Interviewer: A proline beside a phenylalanine in a loop marks this site on an acyl-CoA transferase from a gammaproteobacterium.

The target is: MKNMFSTSCCTTPEEIRALLERAEDAVPQPRREREKPSVALVLHGPEIDIFAIGNYAKYKDIVDLAAKLDAYGIIDVKMCLSTMRRRGLDDDDVPPFVELVPYGPDEIERLKREGYIYL

The starting minibinder is: MKKKKLRVIVKDDDEEEELDVFPGKYMIIDDSLILQVEDKDSGARFTLISEDVEMEKNSDGSLTLTLIRFPKWYRNLGFDLDDKRIEVIIE

Predicted complex (target, then binder):
């Protein structure tokens, strides 16, 4: 199975939901043992606010879907610490399943070297 | 987010089973919980969502979260949580 990823830099909440739904449709079912996730979602622009705790009431359906897909081993959600700092968010402002990476563009390059393909 | 020690106890009627003390992270928003624990031995992680979470601060300063309602999709992971309660004790 190919590893796939999507990056967000100016993505709307509707586009994030659609990406999550496509990731779910692309993987037939959860696995008992952890496999390398099929999708990495790297958040490094203003769309990080979708996953900020202060906005949870507004984006609950999207965040809960991401949590489901994380629990299923389908997706890794990653967030750029540099962007969080510029927007006044700290580690306690995002859900626990979100992986914090130092710099989103570097993580995108790392994923490319690991064989992840843009969606 | 700092990992905390999370003692996890599964209750079913009058029976209970303490699973382990896991390093993990949690977030409570209104009465909803998002939790991730890690198995120290394998490094595997597990993300849990529960609604209608009950909270009690214990006299020793620890916090007990009682998780009662779980999404039905956990059945697809092989977890039957319908009649179970999960206590998470955070020190």
């Amino acid at each position: 199975m190919k590893n796939m990823f999507s990056t967000s830099c100016c993505t709307t909440p509707e586009e994030i939901r659609a990406l999550l739904e496509r990731a779910e449709d692309a993987v037939p079912q959860p696995r008992r043992e952890r496999e390398k996730p099929s999708v990495a979602l790297v958040l490094h622009g203003p769309e990080i606010d979708i996953f900020a705790i202060g906005n949870y009431a507004k984006y609950k359906d999207i965040v809960d879907l991401a949590a489901k897909l994380d629990a299923y081993g389908i997706i890794d959600v990653k967030m750029c610490l540099s962007t969080m700092r510029r927007r006044g968010l700290d580690d306690d402002d995002v859900p626990p399943f979100v992986e914090l990476v130092p710099y989103g563009p570097d993580e995108i390059e790392r994923l490319k070297r690991e064989g992840y393909i843009y969606l | 987010m700092k990992k905390k020690k999370l003692r996890v106890i599964v209750k079913d009627d009058d029976e209970e089973e303490e699973l382990d003390v896991f390093p993990g992270k949690y977030m409570i928003i209104d009465d909803s919980l998002i939790l991730q624990v890690e198995d120290k031995d394998s490094g595997a992680r597990f993300t849990l969502i529960s609604e209608d979470v009950e909270m009690e601060k214990n006299s020793d300063g620890s916090l007990t979260l009682t998780l009662i309602r779980f999404p039905k999709w956990y059945r697809n992971l092989g977890f039957d949580l319908d009649d179970k309660r999960i206590e998470v004790i955070i020190e």

How do they meet?

Designer: The binder's strands cover the target's loop residues Ile53, Pro96 and Phe97 and the helices running from Tyr56 to Tyr72. All structures and binding changes here are computed, not measured.

Interviewer: Evaluate a candidate with three binder substitutions: isoleucine 29 to valine, leucine 35 to alanine and arginine 75 to glycine. Better, worse or equivalent?

Designer: A better binder, as predicted, and the new incumbent. Val29 still meets target Ile53 and Tyr56, while Ala35 and Gly75 only graze the target. Binder Met27 gains target Pro96, though binder Thr47 loses its hydrogen bond to target Asp70. No single substitution can take the credit.

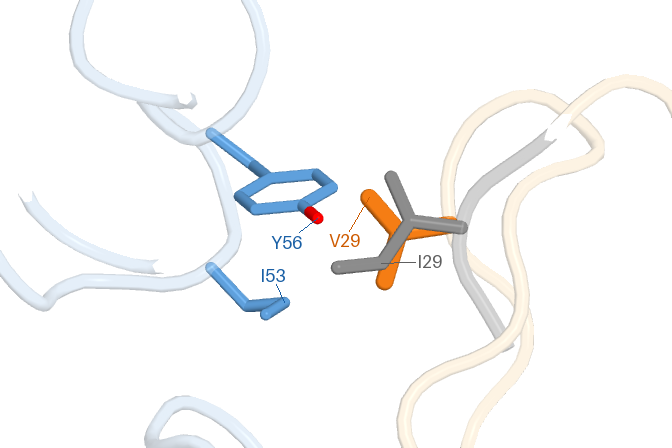
Isoleucine 29 to valine beside target Ile53 and Tyr56, with the old side chain gray, the new one orange and target residues blue. Only one of the repeated predictions is pictured each time, with dashes for its possible hydrogen bonds; the text counts only contacts that most of the models share.

Interviewer: Relative to the incumbent, is glutamate 51 to proline tighter or looser?

Designer: Predicted looser. Glu51 forms a salt bridge with target Lys60, whereas proline makes no lasting contact. Losing that charge pair probably matters, and proline also suits strands poorly.

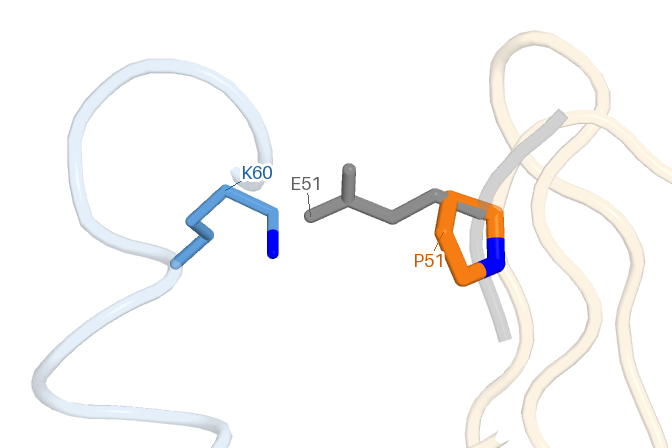
Glutamate 51 to proline, with target Lys60.

Interviewer: Tell me if isoleucine 49 to proline compromises binding.

Designer: Yes, in the prediction. The pose shifts, and position 49 trades target Asp64 for Ala67, Lys68 and Ala71. Proline lacks a backbone amide hydrogen and may distort the strand.

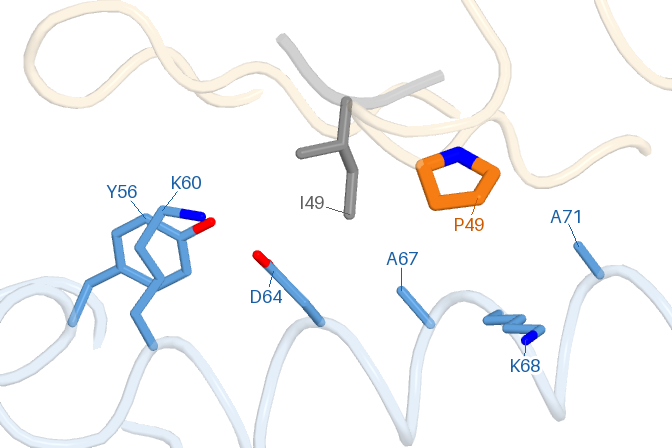
Isoleucine 49 to proline, with target Asp64, Ala67, Lys68 and Ala71.

Interviewer: How does isoleucine 34 to leucine rate?

Designer: Better in the model, so it becomes the incumbent. This strand position keeps target Pro96 and exchanges Tyr56 for Phe97, while binder Met27 picks up Tyr56. Leucine branches farther from the backbone, which may fit the loop's rings better.

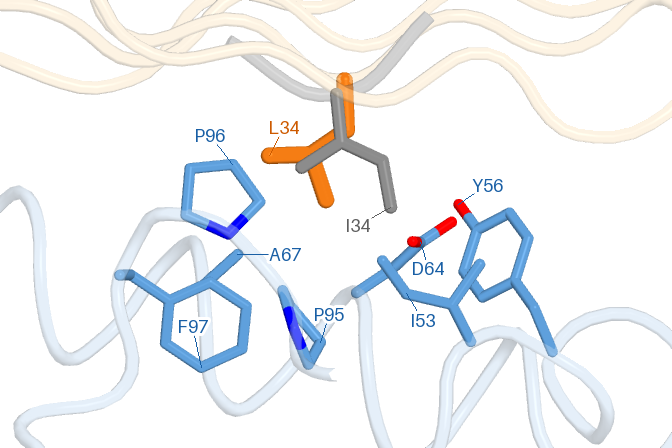
Isoleucine 34 to leucine, with target Tyr56, Pro96 and Phe97.

Interviewer: Tighter or looser with leucine 34 to isoleucine, isoleucine 49 to proline and tryptophan 73 to lysine?

Designer: Looser, by prediction. The binder moves, Ile34 adds target Ala67, Pro49 leaves target Asp64, and Lys73 just brushes target Tyr72. The salt bridge to target Lys60 disappears, but the blame cannot be divided.

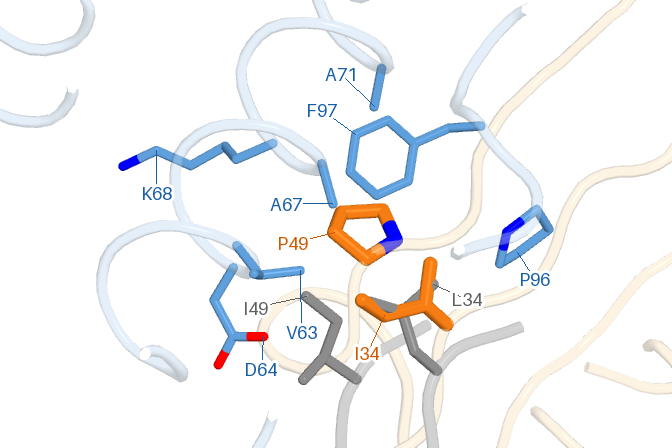
Leucine 34 to isoleucine and isoleucine 49 to proline, with target Asp64, Ala67, Pro96 and Phe97.

Interviewer: Does binding suffer with methionine 27 to tyrosine, isoleucine 49 to valine and glutamate 51 to lysine?

Designer: Severely, the model says, and it cannot place the binder reliably. In the incumbent, Met27 spans target Ile53, Tyr56, Pro95 and Pro96, and Ile49 touches Asp64. Lys51 might repel target Lys60, though any of the three could be responsible.

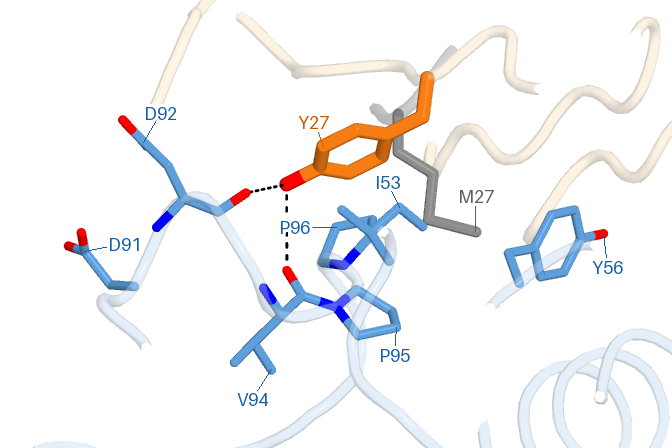
Methionine 27 to tyrosine, with target Ile53, Tyr56, Pro95 and Pro96.

Interviewer: Evaluate methionine 27 to glutamine, leucine 34 to arginine and arginine 45 to lysine.

Designer: A far worse predicted binder, with no dependable pose. Arg45 has no steady partner to lose, but Met27 and Leu34 cover the target's nonpolar patch, where polar replacements are plausibly costly.

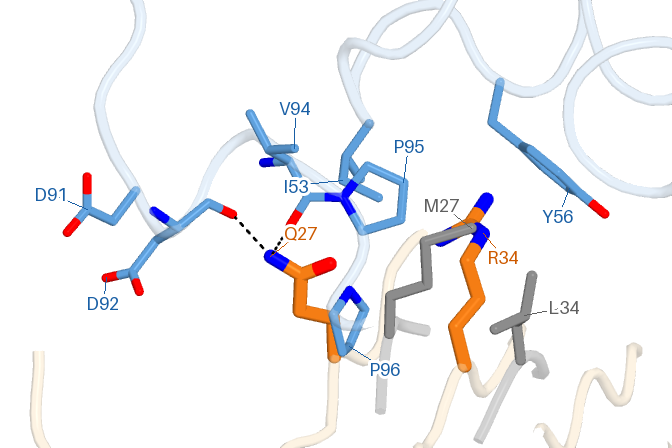
Methionine 27 to glutamine and leucine 34 to arginine, with target Ile53, Tyr56, Pro95 and Pro96.

Interviewer: Against the incumbent, is leucine 34 to phenylalanine tighter or looser?

Designer: Computed to be looser. The ring keeps target Pro96 but leaves Phe97 for Ile53 and Tyr56. In the shifted pose, binder Met27 and Val29 both lose Tyr56, suggesting that the extra bulk displaces them.

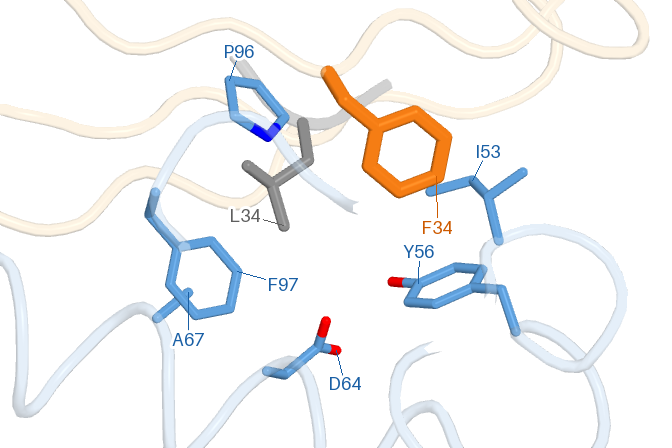
Leucine 34 to phenylalanine, with target Ile53, Tyr56, Pro96 and Phe97.

Interviewer: Tell me if valine 29 to isoleucine compromises binding.

Designer: Yes, predicted binding falls sharply. Isoleucine reaches target Ile53 as well as Tyr56, but binder Met27 loses Tyr56 and binder Leu34 loses Phe97. One extra carbon may crowd the neighbours.

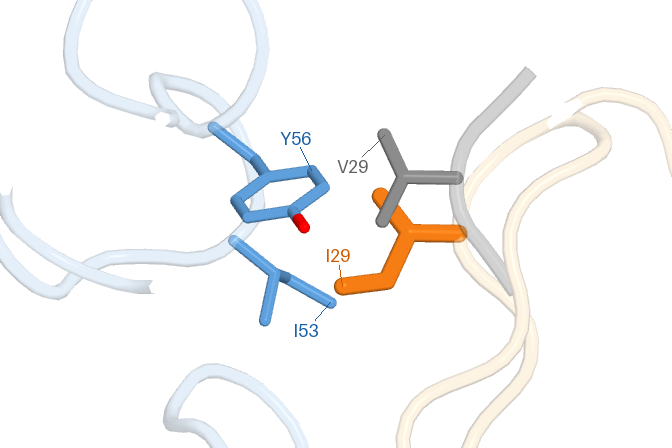
Valine 29 to isoleucine, with target Ile53 and Tyr56.

Interviewer: Better, worse or equivalent: lysine 25 to phenylalanine, glutamine 36 to threonine and arginine 45 to glutamate?

Designer: Much worse in the model. Positions 25 and 36 still touch target Pro96, but the shorter Thr36 misses Phe97. Position 45 stays without a partner. These contacts hardly explain so large a drop.

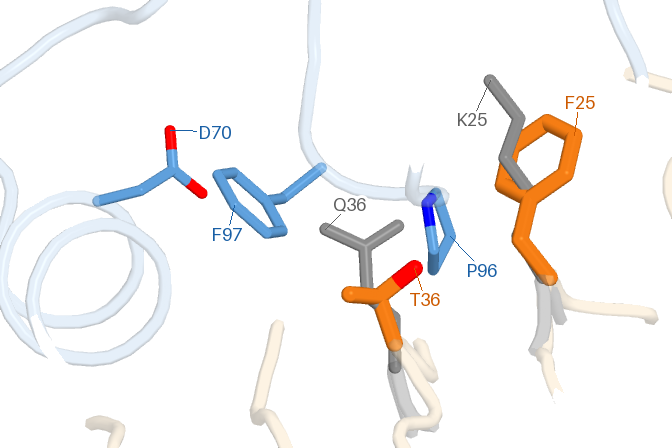
Glutamine 36 to threonine and lysine 25 to phenylalanine, with target Pro96 and Phe97.

Interviewer: Does isoleucine 49 to methionine tighten or loosen the hold?

Designer: It is expected to loosen it greatly. Methionine keeps target Asp64 and adds Ala67 and Lys68, yet the pose moves, breaking the salt bridge from binder Glu51 to target Lys60. The longer chain may push the strand out of position.

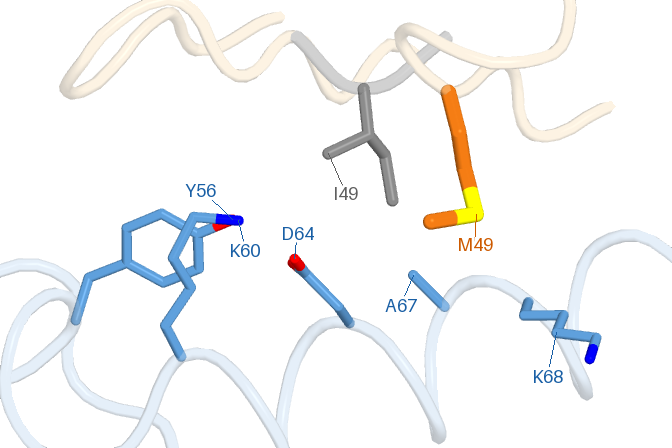
Isoleucine 49 to methionine, with target Lys60, Asp64, Ala67 and Lys68.

Interviewer: Is binding compromised by arginine 45 to methionine?

Designer: Yes, the prediction is weaker. Arginine has no steady contact here, and methionine merely skims target Ala71. Binder Leu34 loses target Phe97, but the local contacts don't show why.

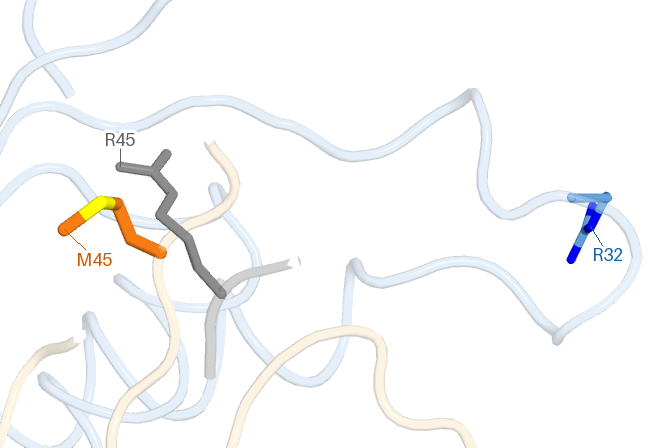
Arginine 45 to methionine, with target Arg32.

Interviewer: Evaluate leucine 34 to lysine.

Designer: Far worse as modelled, with no trustworthy placement. Leucine lies against target Pro96 and Phe97, which offer a buried positive charge no acidic partner. That is the likely problem.

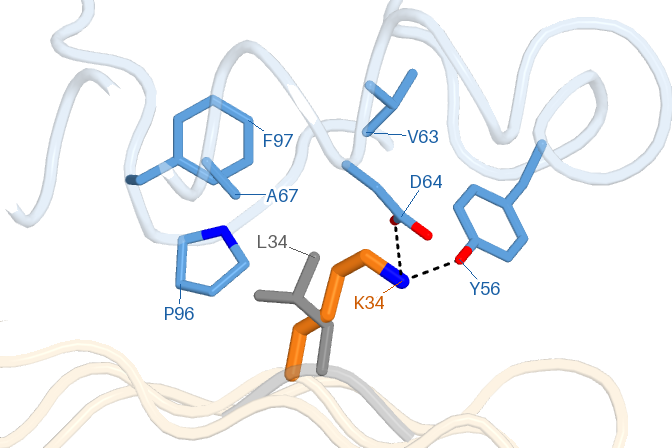
Leucine 34 to lysine, with target Pro96 and Phe97.

Interviewer: Relative to the incumbent, is glutamine 36 to methionine tighter or looser?

Designer: Predicted tighter, and it takes over as incumbent. Both side chains touch target Pro96 and Phe97, but methionine offers similar reach without a polar amide, which probably suits those rings. Binder Val29 also regains target Ile53.

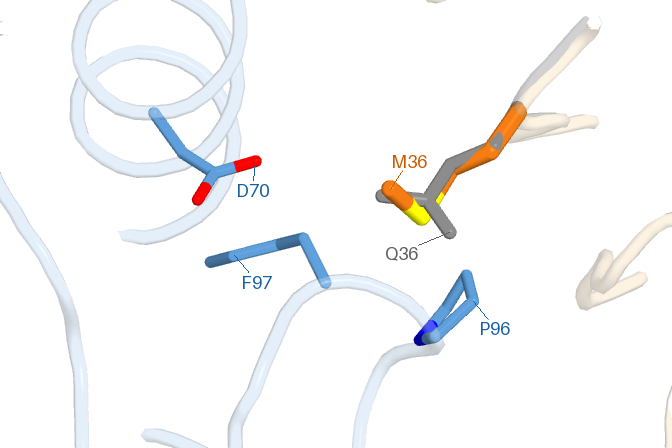
Glutamine 36 to methionine, with target Pro96 and Phe97.

Interviewer: Tell me if leucine 34 to isoleucine, alone, compromises binding.

Designer: Yes, heavily, by prediction. Isoleucine keeps target Pro96 and Phe97 and adds Ala67, but the binder shifts and its Met36 loses Phe97. New salt bridges from binder Lys3 to target Asp91 and Asp92 don't compensate. Branching again seems to matter.

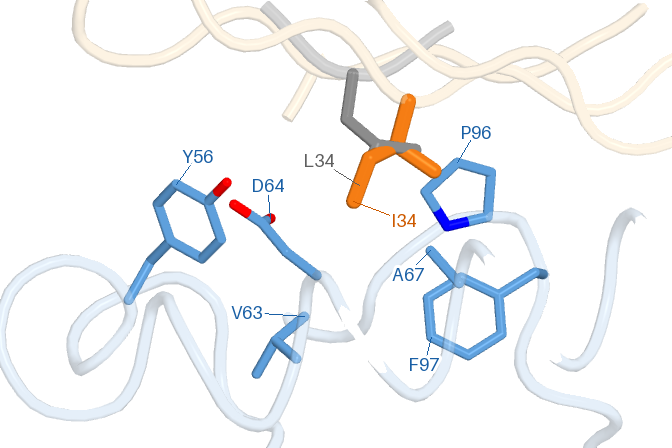
Leucine 34 to isoleucine, with target Ala67, Pro96 and Phe97.

Interviewer: How does tryptophan 73 to lysine rate by itself?

Designer: A much worse computed binder. Tryptophan only grazes target Tyr72, while lysine makes a salt bridge with target Asp70 and touches Gly73. However, the pose changes, and binder Met27 and Val29 lose target Tyr56 and Ile53 respectively. The charge pair may come at the expense of that packing.

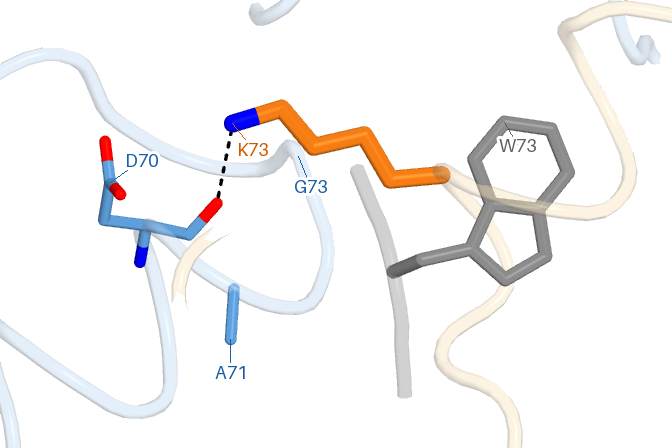
Tryptophan 73 to lysine, with the old binder laid onto the new pose beside target Asp70, Ala71 and Gly73.

Interviewer: Tighter or looser with alanine 44 to lysine, glutamate 51 to serine and phenylalanine 70 to asparagine?

Designer: Far looser in the model, with a shifted pose. Ser51 gives up the salt bridge to target Lys60. Binder positions 44 and 70 have no steady contact before or after, though they could affect the fold.

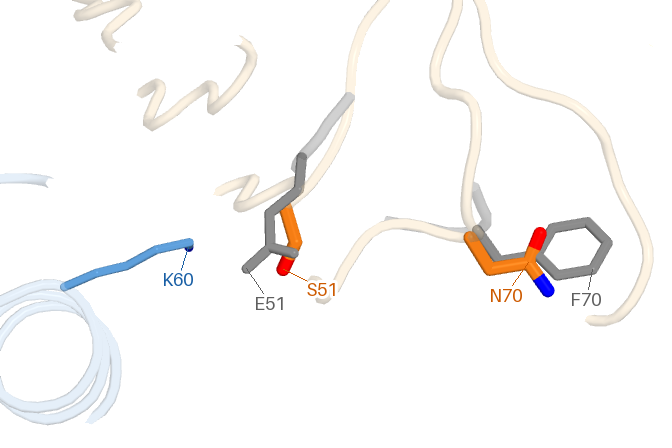
Glutamate 51 to serine and phenylalanine 70 to asparagine, with target Lys60.

Interviewer: Does isoleucine 49 to proline compromise this incumbent?

Designer: Yes, drastically, in the prediction. Isoleucine rests against target Asp64, and with proline no credible pose emerges. Strand distortion is again a reasonable guess.

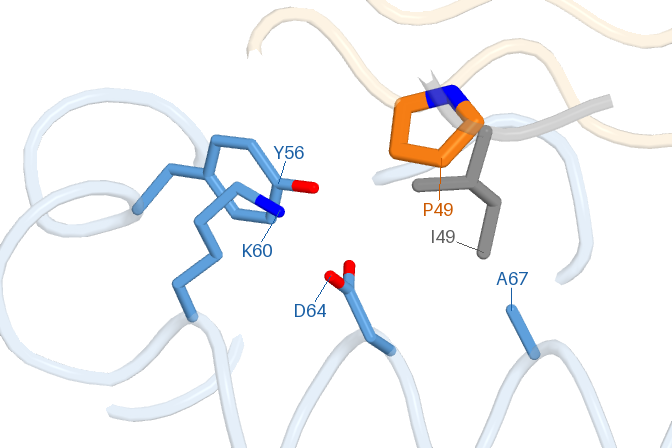
Isoleucine 49 to proline, laid onto the earlier design's pose beside target Asp64 and Ala67.

Interviewer: Evaluate valine 29 to isoleucine, glycine 75 to lysine and aspartate 80 to asparagine.

Designer: Predicted far worse. Ile29 keeps target Ile53 and Tyr56, Lys75 loses glycine's light touch on target Ala71 and Tyr72, and position 80 has no steady contact either way. The pose shifts and binder Leu34 loses target Phe97, a loss also seen with Ile29 alone.

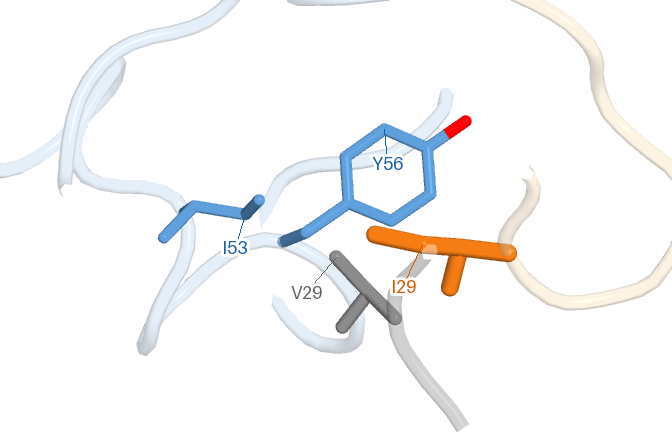
Valine 29 to isoleucine, with target Ile53 and Tyr56.

Interviewer: Which design is best overall?

Designer: The one carrying Val29, Leu34, Ala35, Met36 and Gly75. It is predicted to bind far better than the start, with a confidently modelled interface.

Its sequence is: MKKKKLRVIVKDDDEEEELDVFPGKYMIVDDSLLAMVEDKDSGARFTLISEDVEMEKNSDGSLTLTLIRFPKWYGNLGFDLDDKRIEVIIE

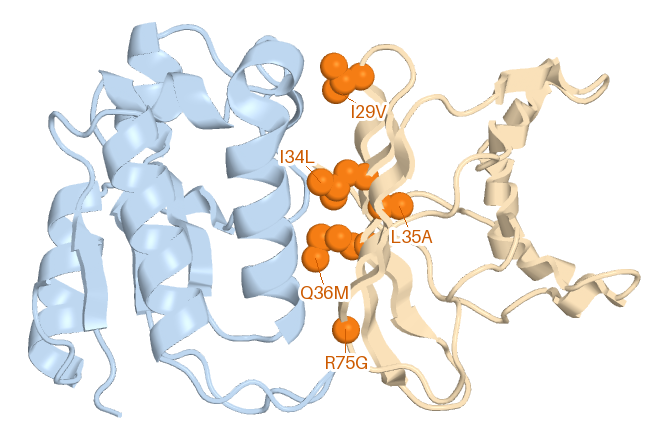
The final complex, with the target pale blue, the binder pale orange and side chains that differ from the start as orange spheres.

Interviewer: What does this target want from a binder?

Designer: The predictions favor closely fitted nonpolar side chains: leucine at binder position 34 and methionine at 36 against target Pro96 and Phe97, and a small valine at 29 against Ile53 and Tyr56. Binder Met27 spans both patches, though it is never varied alone. Along the helix, they favor binder Ile49 against target Asp64 and binder Glu51 paired with target Lys60. Binder Arg45 and Trp73 seem worth keeping despite little direct contact.

They disfavor proline at binder positions 49 and 51, extra length at 29 or 49, and positive charge, an aromatic ring or branching next to the backbone at 34. New contacts tend not to pay when they disturb the existing fit.